Student: The target is a DNA-binding GntR family transcriptional regulator from Actinomycetota, possibly just one domain of it.

Target sequence: MPATPIYQQIMADIRTKIANGDLKPGDKLPSISELTVAYNCSAEPVKMAIRMLNTLGELQGHQGRGVYVPTGSAPRSRPQAM

Starting minibinder: MSRVDREAYRELMRALDRAPERKKEIAREFVRIFEDSARAMSGNPSVAAFNLSMARSFRRVVAQ

Co-folded model of the target and the binder:
Amino acid sequence: MPATPIYQQIMADIRTKIANGDLKPGDKLPSISELTVAYNCSAEPVKMAIRMLNTLGELQGHQGRGVYVPTGSAPRSRPQAM
Amino acid sequence: MSRVDREAYRELMRALDRAPERKKEIAREFVRIFEDSARAMSGNPSVAAFNLSMARSFRRVVAQ
């Protein structure tokens, strides 16, 4: 079987859900714990996928409030801490 | 680097190419992410080796 890294699979799934409208601007992602259950994996590939999407500006972290799909077409200036 | 590794690299590079003004900034953060993951996955040598290879590739982007 092809050995697609788990973090790539998680990234692709999230991107597809955003593209399909299943995750809308302003929506909150499931927690890391919920995602590890959903993918039957450890926390590491979940954390990698979220960190990479945040770095790319495709997800936005808010300390104490979770990870969200960014809203609108506001200019991106810097990645946010997660 | 395997075919899967090259495909993973190309996918991430496409994202960097969409934001060229942030390319080095993003590449620097990807190096950190892959290196952190290699340490966390040290008990799985093939996964650790993949992460280090990816980190090395994005270091070249930073150096340009």

Tutor: Every structure and outcome here is computed, and none rests on a measured affinity.

Student: What does R32Y do, in the binder's second helix?

Tutor: It brings a large predicted loss. R32 lies near target R51, positive beside positive, so removing its charge might seem attractive. With tyrosine there, however, the model cannot place the binder reliably. The contacts don't explain why, and the starting design remains the running best.

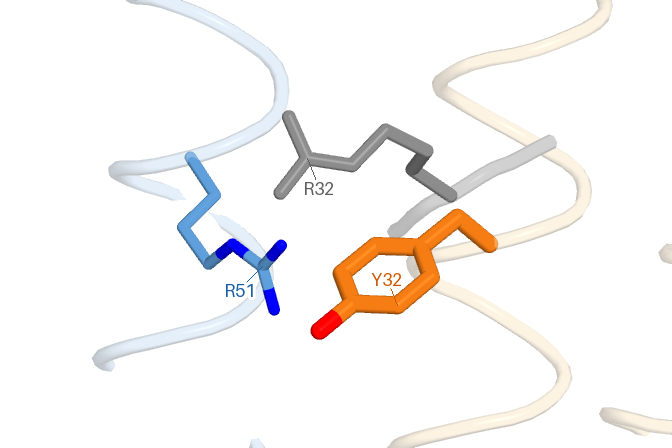
R32Y is shown near target R51, with the old side chain in gray, the new one in orange and the target in blue. Here and below, any dashes link polar atoms that lie close in one sampled model; only those that persist from model to model count as bonds in the text.

Student: And A8F, in the first helix?

Tutor: That variant underperforms in silico. A8 rests against target Q8 and makes a backbone hydrogen bond with it. Phenylalanine reaches target Y7, Q8, M11 and M52, but the hydrogen bond goes, and binder L12, I26 and F50 lose touch with target M11, L56 and P5, respectively. The ring probably makes room for itself at the expense of the surrounding fit.

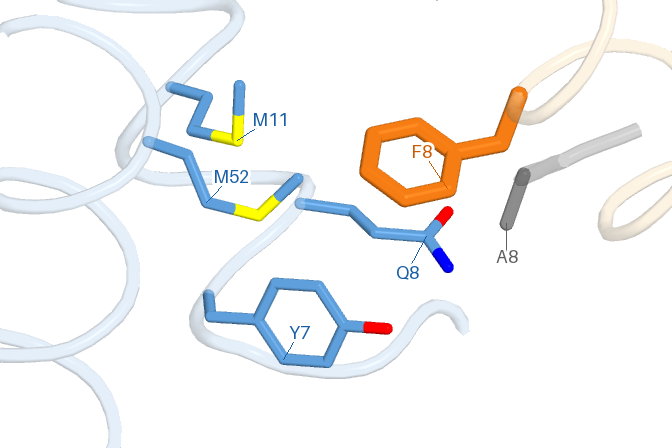
A8F is shown with target Y7, Q8, M11 and M52.

Student: What about L12I, one turn along?

Tutor: By the model, it is far less likely to bind. L12 nestles against target M11 and M52, whereas the isoleucine variant has no dependable pose. Both residues are hydrophobic and equal in size, but isoleucine branches closer to the backbone, which suggests that shape matters against these methionines.

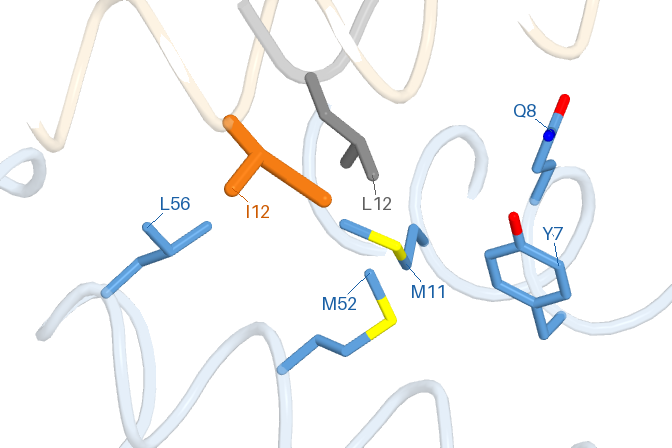
L12I is shown with target Y7, Q8, M11, M52 and L56.

Student: How does S37L fare in the second helix?

Tutor: It is predicted to be very harmful. S37 hydrogen-bonds to target E44 and lies against target M48. Leucine touches both but cannot make that bond, and binder M41 loses contact with E44. The missing hydroxyl, the added bulk or both could be responsible.

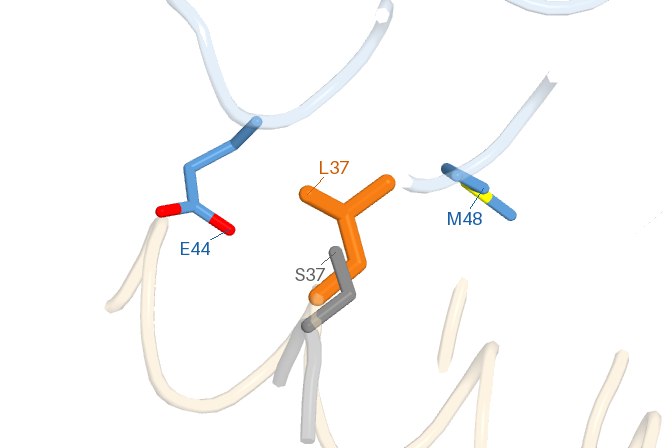
S37L is shown with target E44 and M48.

Student: And S37K at the same position?

Tutor: This too is a large predicted loss. Lysine replaces the serine's hydrogen bond with a salt bridge to target E44 and still touches target M48, but binder A8 loses its backbone bond to target Q8. Since both a greasy and a charged replacement fare poorly, I infer that this spot needs a small side chain.

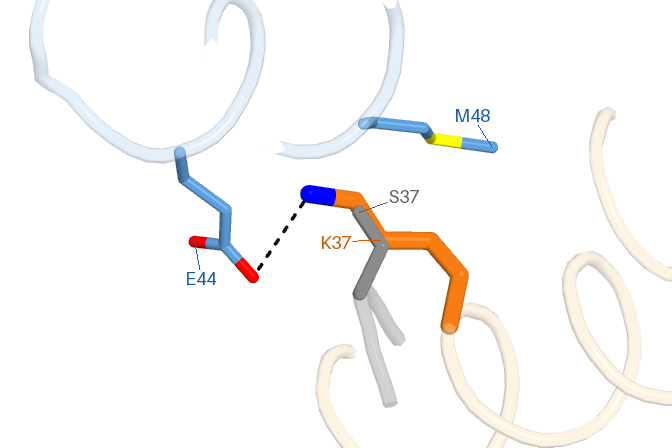
S37K is shown with target E44 and M48.

Student: What happens with E11M, in the first helix?

Tutor: The swap is predicted to be harmless, with no gain to carry forward. Binder E11 forms a salt bridge with target R15. Methionine gives that up and lies against target Q8 and M11 instead. Either the new packing compensates or the bridge contributes little.

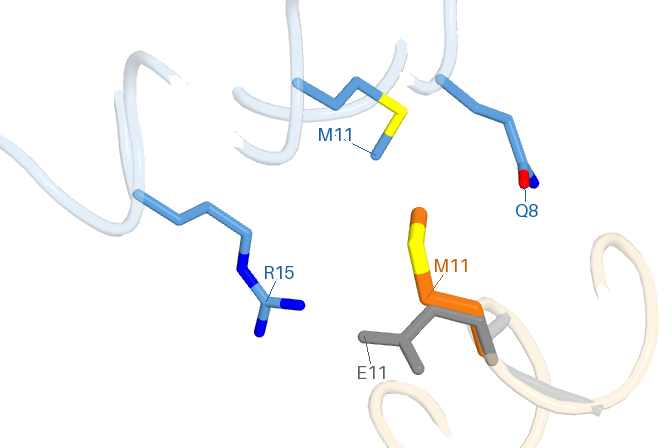
E11M is shown with target Q8, M11 and R15.

Student: And N51M, in the third helix?

Tutor: The prediction hardly moves. Binder N51 only grazes target M48, while methionine settles against it, a natural hydrophobic pairing. Elsewhere, the salt bridge between binder R18 and target E58 disappears. The two changes may cancel, and the running best is still the starting design.

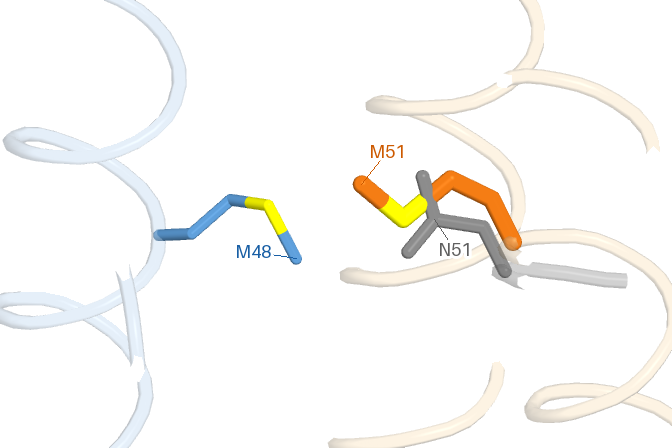
N51M is shown with target M48.

Student: What does E11D do?

Tutor: It underperforms badly in silico. Aspartate keeps the salt bridge to target R15, but the binder shifts. Binder A8 loses both its hydrogen bond and its packing with target Q8, and binder R18 moves away from the like-charged R15. Aspartate is shorter than glutamate or the tolerated methionine, and less comfortable in a helix, so length or helix stability may count for more here than charge.

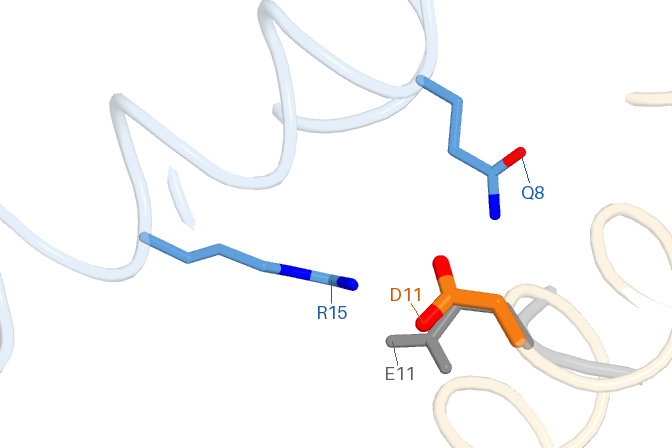
E11D is shown with target Q8 and R15.

Student: How about A40H, late in the second helix?

Tutor: The model makes binding much less likely. A40 presents just a methyl group to target E44, and with histidine there, no trustworthy pose emerges. Perhaps the helix passes too close to the target to admit a ring.

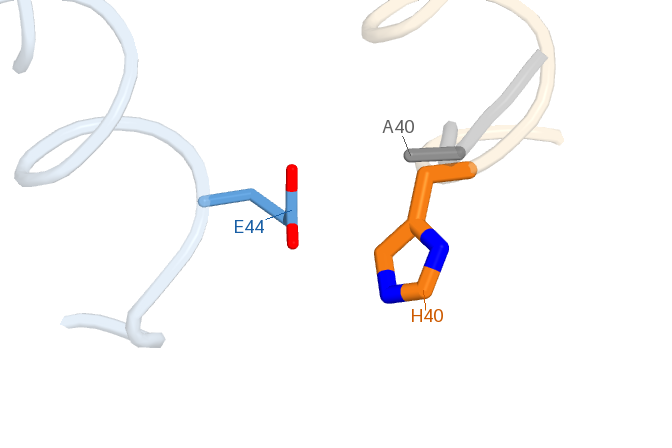
A40H is shown with target E44.

Student: And F50W, in the third helix?

Tutor: That is a predicted loss. F50 sits against target P5 and Y7, and tryptophan touches the same residues. Its larger ring finds no new partner and may fit less comfortably, though the contacts alone don't account for the drop.

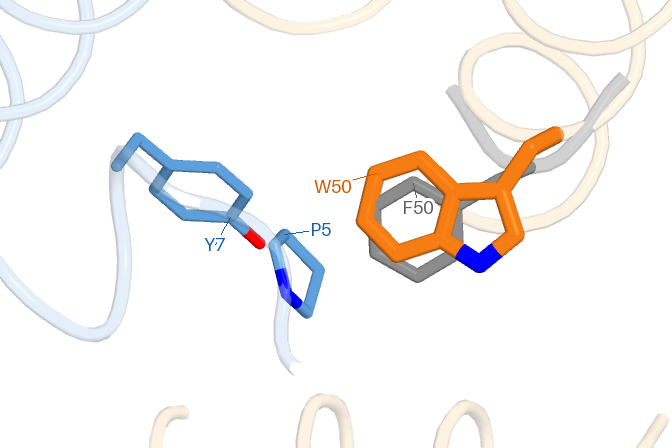
F50W is shown with target P5 and Y7.

Student: What about A19Q, in the loop after the first helix?

Tutor: It outperforms the starting design in silico and becomes the running best. A19 has no consistent contact with the target, whereas glutamine reaches the backbone of target L56 and hydrogen-bonds to it. Binder A8 stops packing against target Q8 but keeps its backbone bond. The long, polar side chain plausibly helps by anchoring the loop.

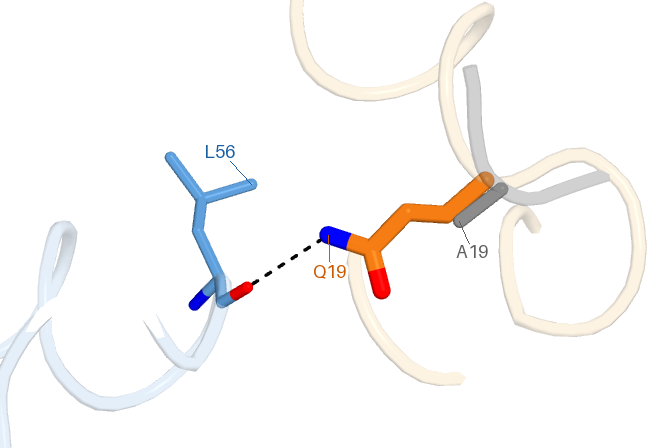
A19Q is shown with target L56.

Student: With Q19 in place, what does A40M do?

Tutor: A large predicted loss follows. Methionine touches target E44, as alanine does, so the contacts offer no direct explanation. Still, a flexible chain and a histidine ring both do poorly here, which points to a shortage of space.

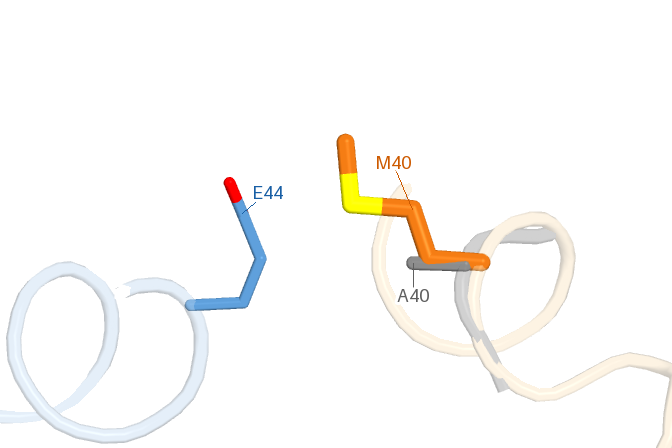
A40M is shown with target E44, with the old binder laid onto the new pose.

Student: And F50H?

Tutor: This swap is predicted to be helpful, and the running best now carries A19Q+F50H. Where phenylalanine touches target P5 and Y7, histidine stays against Y7 and adds a hydrogen bond to it. The P5 contact goes, as does that between binder L12 and target M52. Given the tryptophan result, a compact ring that can bond with the tyrosine seems to suit this site better than more hydrophobic surface.

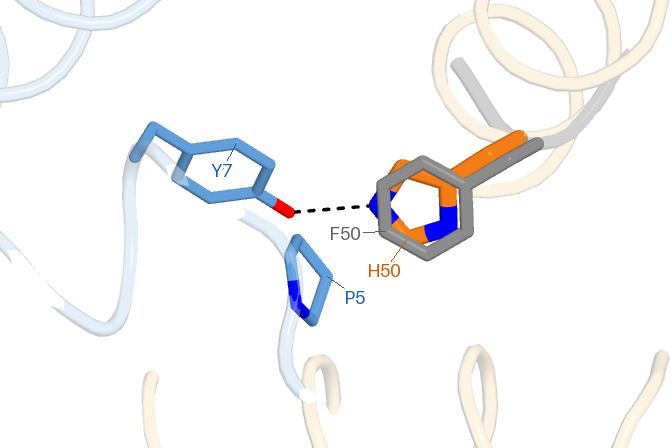
F50H is shown with target P5 and Y7.

Student: How does A15S do, in the first helix?

Tutor: It falls far below the running best in silico. A15 rests on target L56, and the serine variant has no reliable placement. Serine is barely larger, so the likelier costs are a polar hydroxyl against leucine and a weaker preference for the helix.

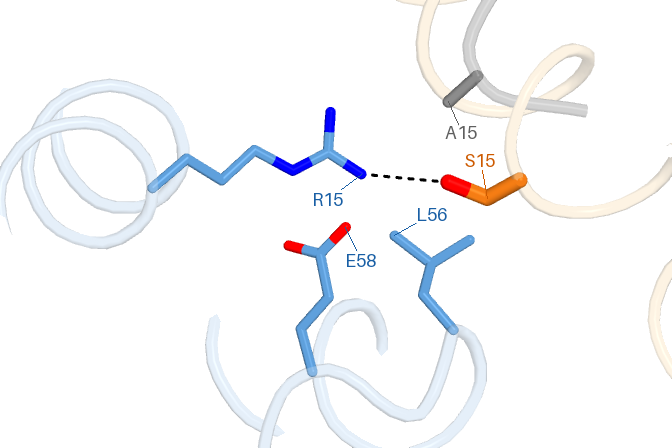
A15S is shown with target R15, L56 and E58.

Student: What about M41E, toward the end of the second helix?

Tutor: By the model, it is about as likely to bind, and it is not kept. Glutamate lies against target E44 just as methionine does. Two acids might be expected to repel, but perhaps the contact runs along the carbon chain while the charge points into water.

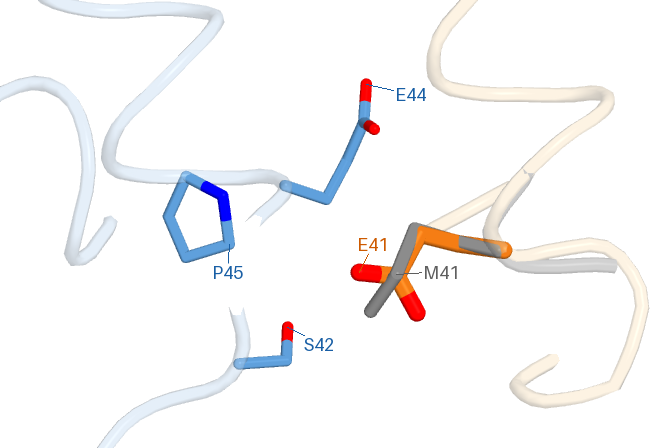
M41E is shown with target S42, E44 and P45.

Student: And V4E, near the binder's N-terminus?

Tutor: It is predicted to be neutral. In the running best, V4 leans on target A3 and P5, while glutamate only brushes target M1, P2 and A3. Giving up that hydrophobic contact costs little, so it is probably peripheral. Valine stays.

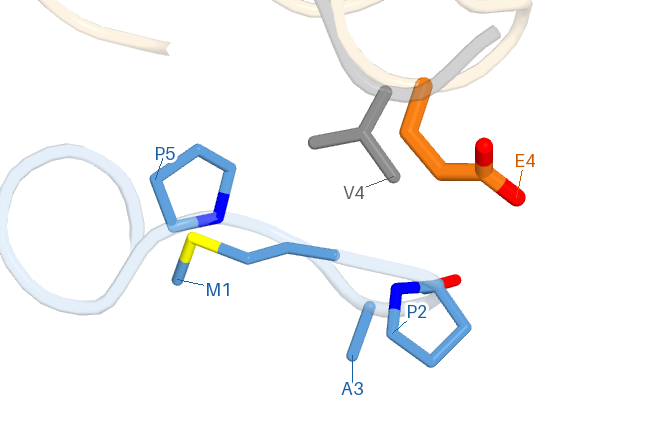
V4E is shown with target M1, P2, A3 and P5.

Student: What does E25S do, early in the second helix?

Tutor: There is no appreciable predicted gain or loss. E25 skims target S77, R78 and P79, and the shorter serine makes no lasting contact. An acid near an arginine can look useful, but this glancing encounter seems to add little. The swap is left out.

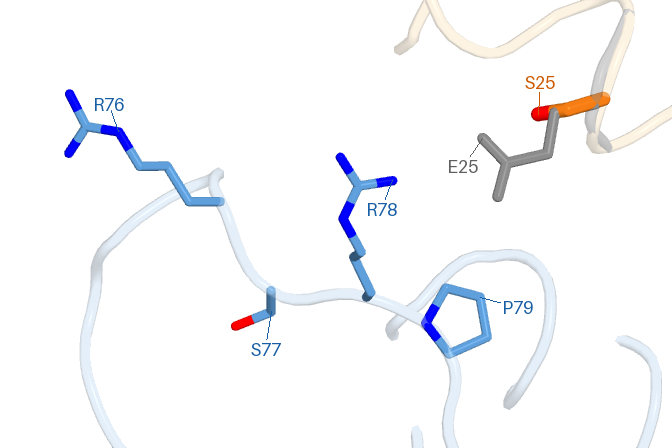
E25S is shown with target R76, S77, R78 and P79.

Student: And F30L, further along that helix?

Tutor: It is predicted to be harmless, though no improvement, so phenylalanine remains. F30 covers target M52, T55 and L56, while leucine retains only M52. A smaller hydrophobic residue may suffice because binder I26 also covers T55 and L56.

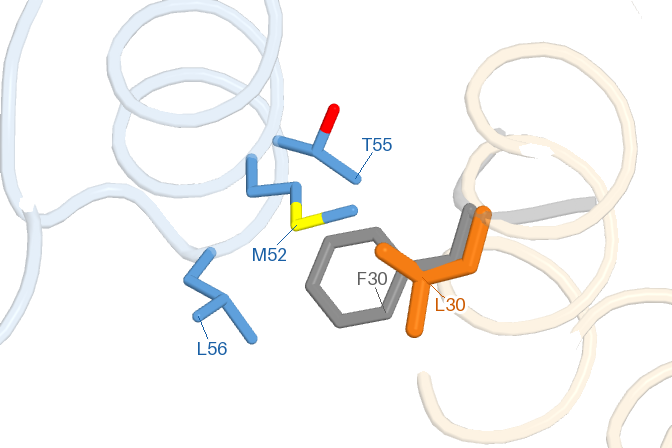
F30L is shown with target M52, T55 and L56.

Student: What about F34A, one turn on?

Tutor: The variant is much less likely to bind, by the model. F34 lies against target Y7, M48 and M52. With alanine, the binder takes a different pose, in which that position touches target L56 instead. The ring probably fills a hydrophobic hollow that sets the binder's position, something a methyl group cannot do.

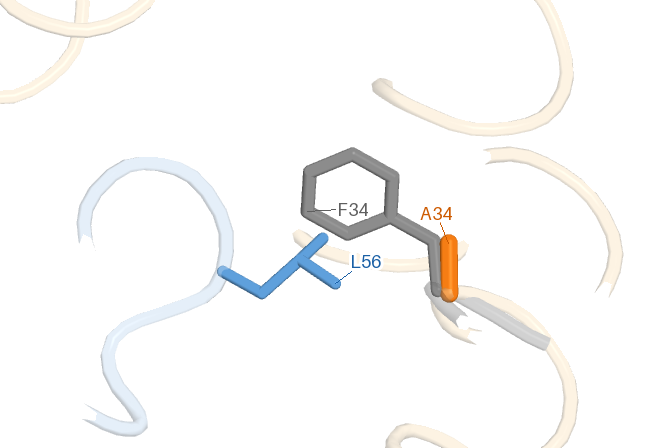
F34A is shown with target L56, with the old binder laid onto the new pose.

Student: Which design comes out best overall?

Tutor: The one with A19Q+F50H. It far outperforms the starting design in silico, and its interface is predicted with confidence.

Final sequence: MSRVDREAYRELMRALDRQPERKKEIAREFVRIFEDSARAMSGNPSVAAHNLSMARSFRRVVAQ

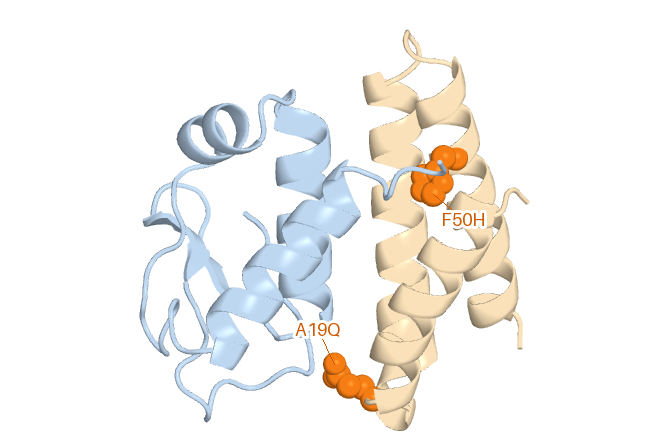
The whole final complex is shown with the target in pale blue, the binder in pale orange and the side chains that differ from the start as orange spheres.

Student: So what does this target want from a binder?

Tutor: The predictions favor a closely fitted hydrophobic center against target Y7, M11, M48, M52 and L56. On the binder, that means a large ring at 34, leucine at 12 and alanine at 15, with either phenylalanine or leucine at 30. I26 and I33 also cover this surface in the model, though no variant tests them.

They favor small residues where the binder seems to come closest: alanine at 8 by target Q8, and serine at 37 and alanine at 40 by target E44. Around the center, the predicted gains come with new hydrogen bonds, from binder Q19 to the backbone of target L56 and from binder H50 to target Y7. Binder R22 also bonds to the backbone of target T55 and R76, and binder D36 pairs with target R51, both untested. Binder positions 4, 25, 41 and 51 each tolerate the swap tried, and 11 accepts a long side chain, charged or not.

The predictions argue against bulk at 8, 37 and 40, tryptophan at 50, tyrosine at 32 and cutting 34 down to alanine. They also warn against assuming that a similar residue is safe, since E11D, L12I and A15S each bring a large predicted loss.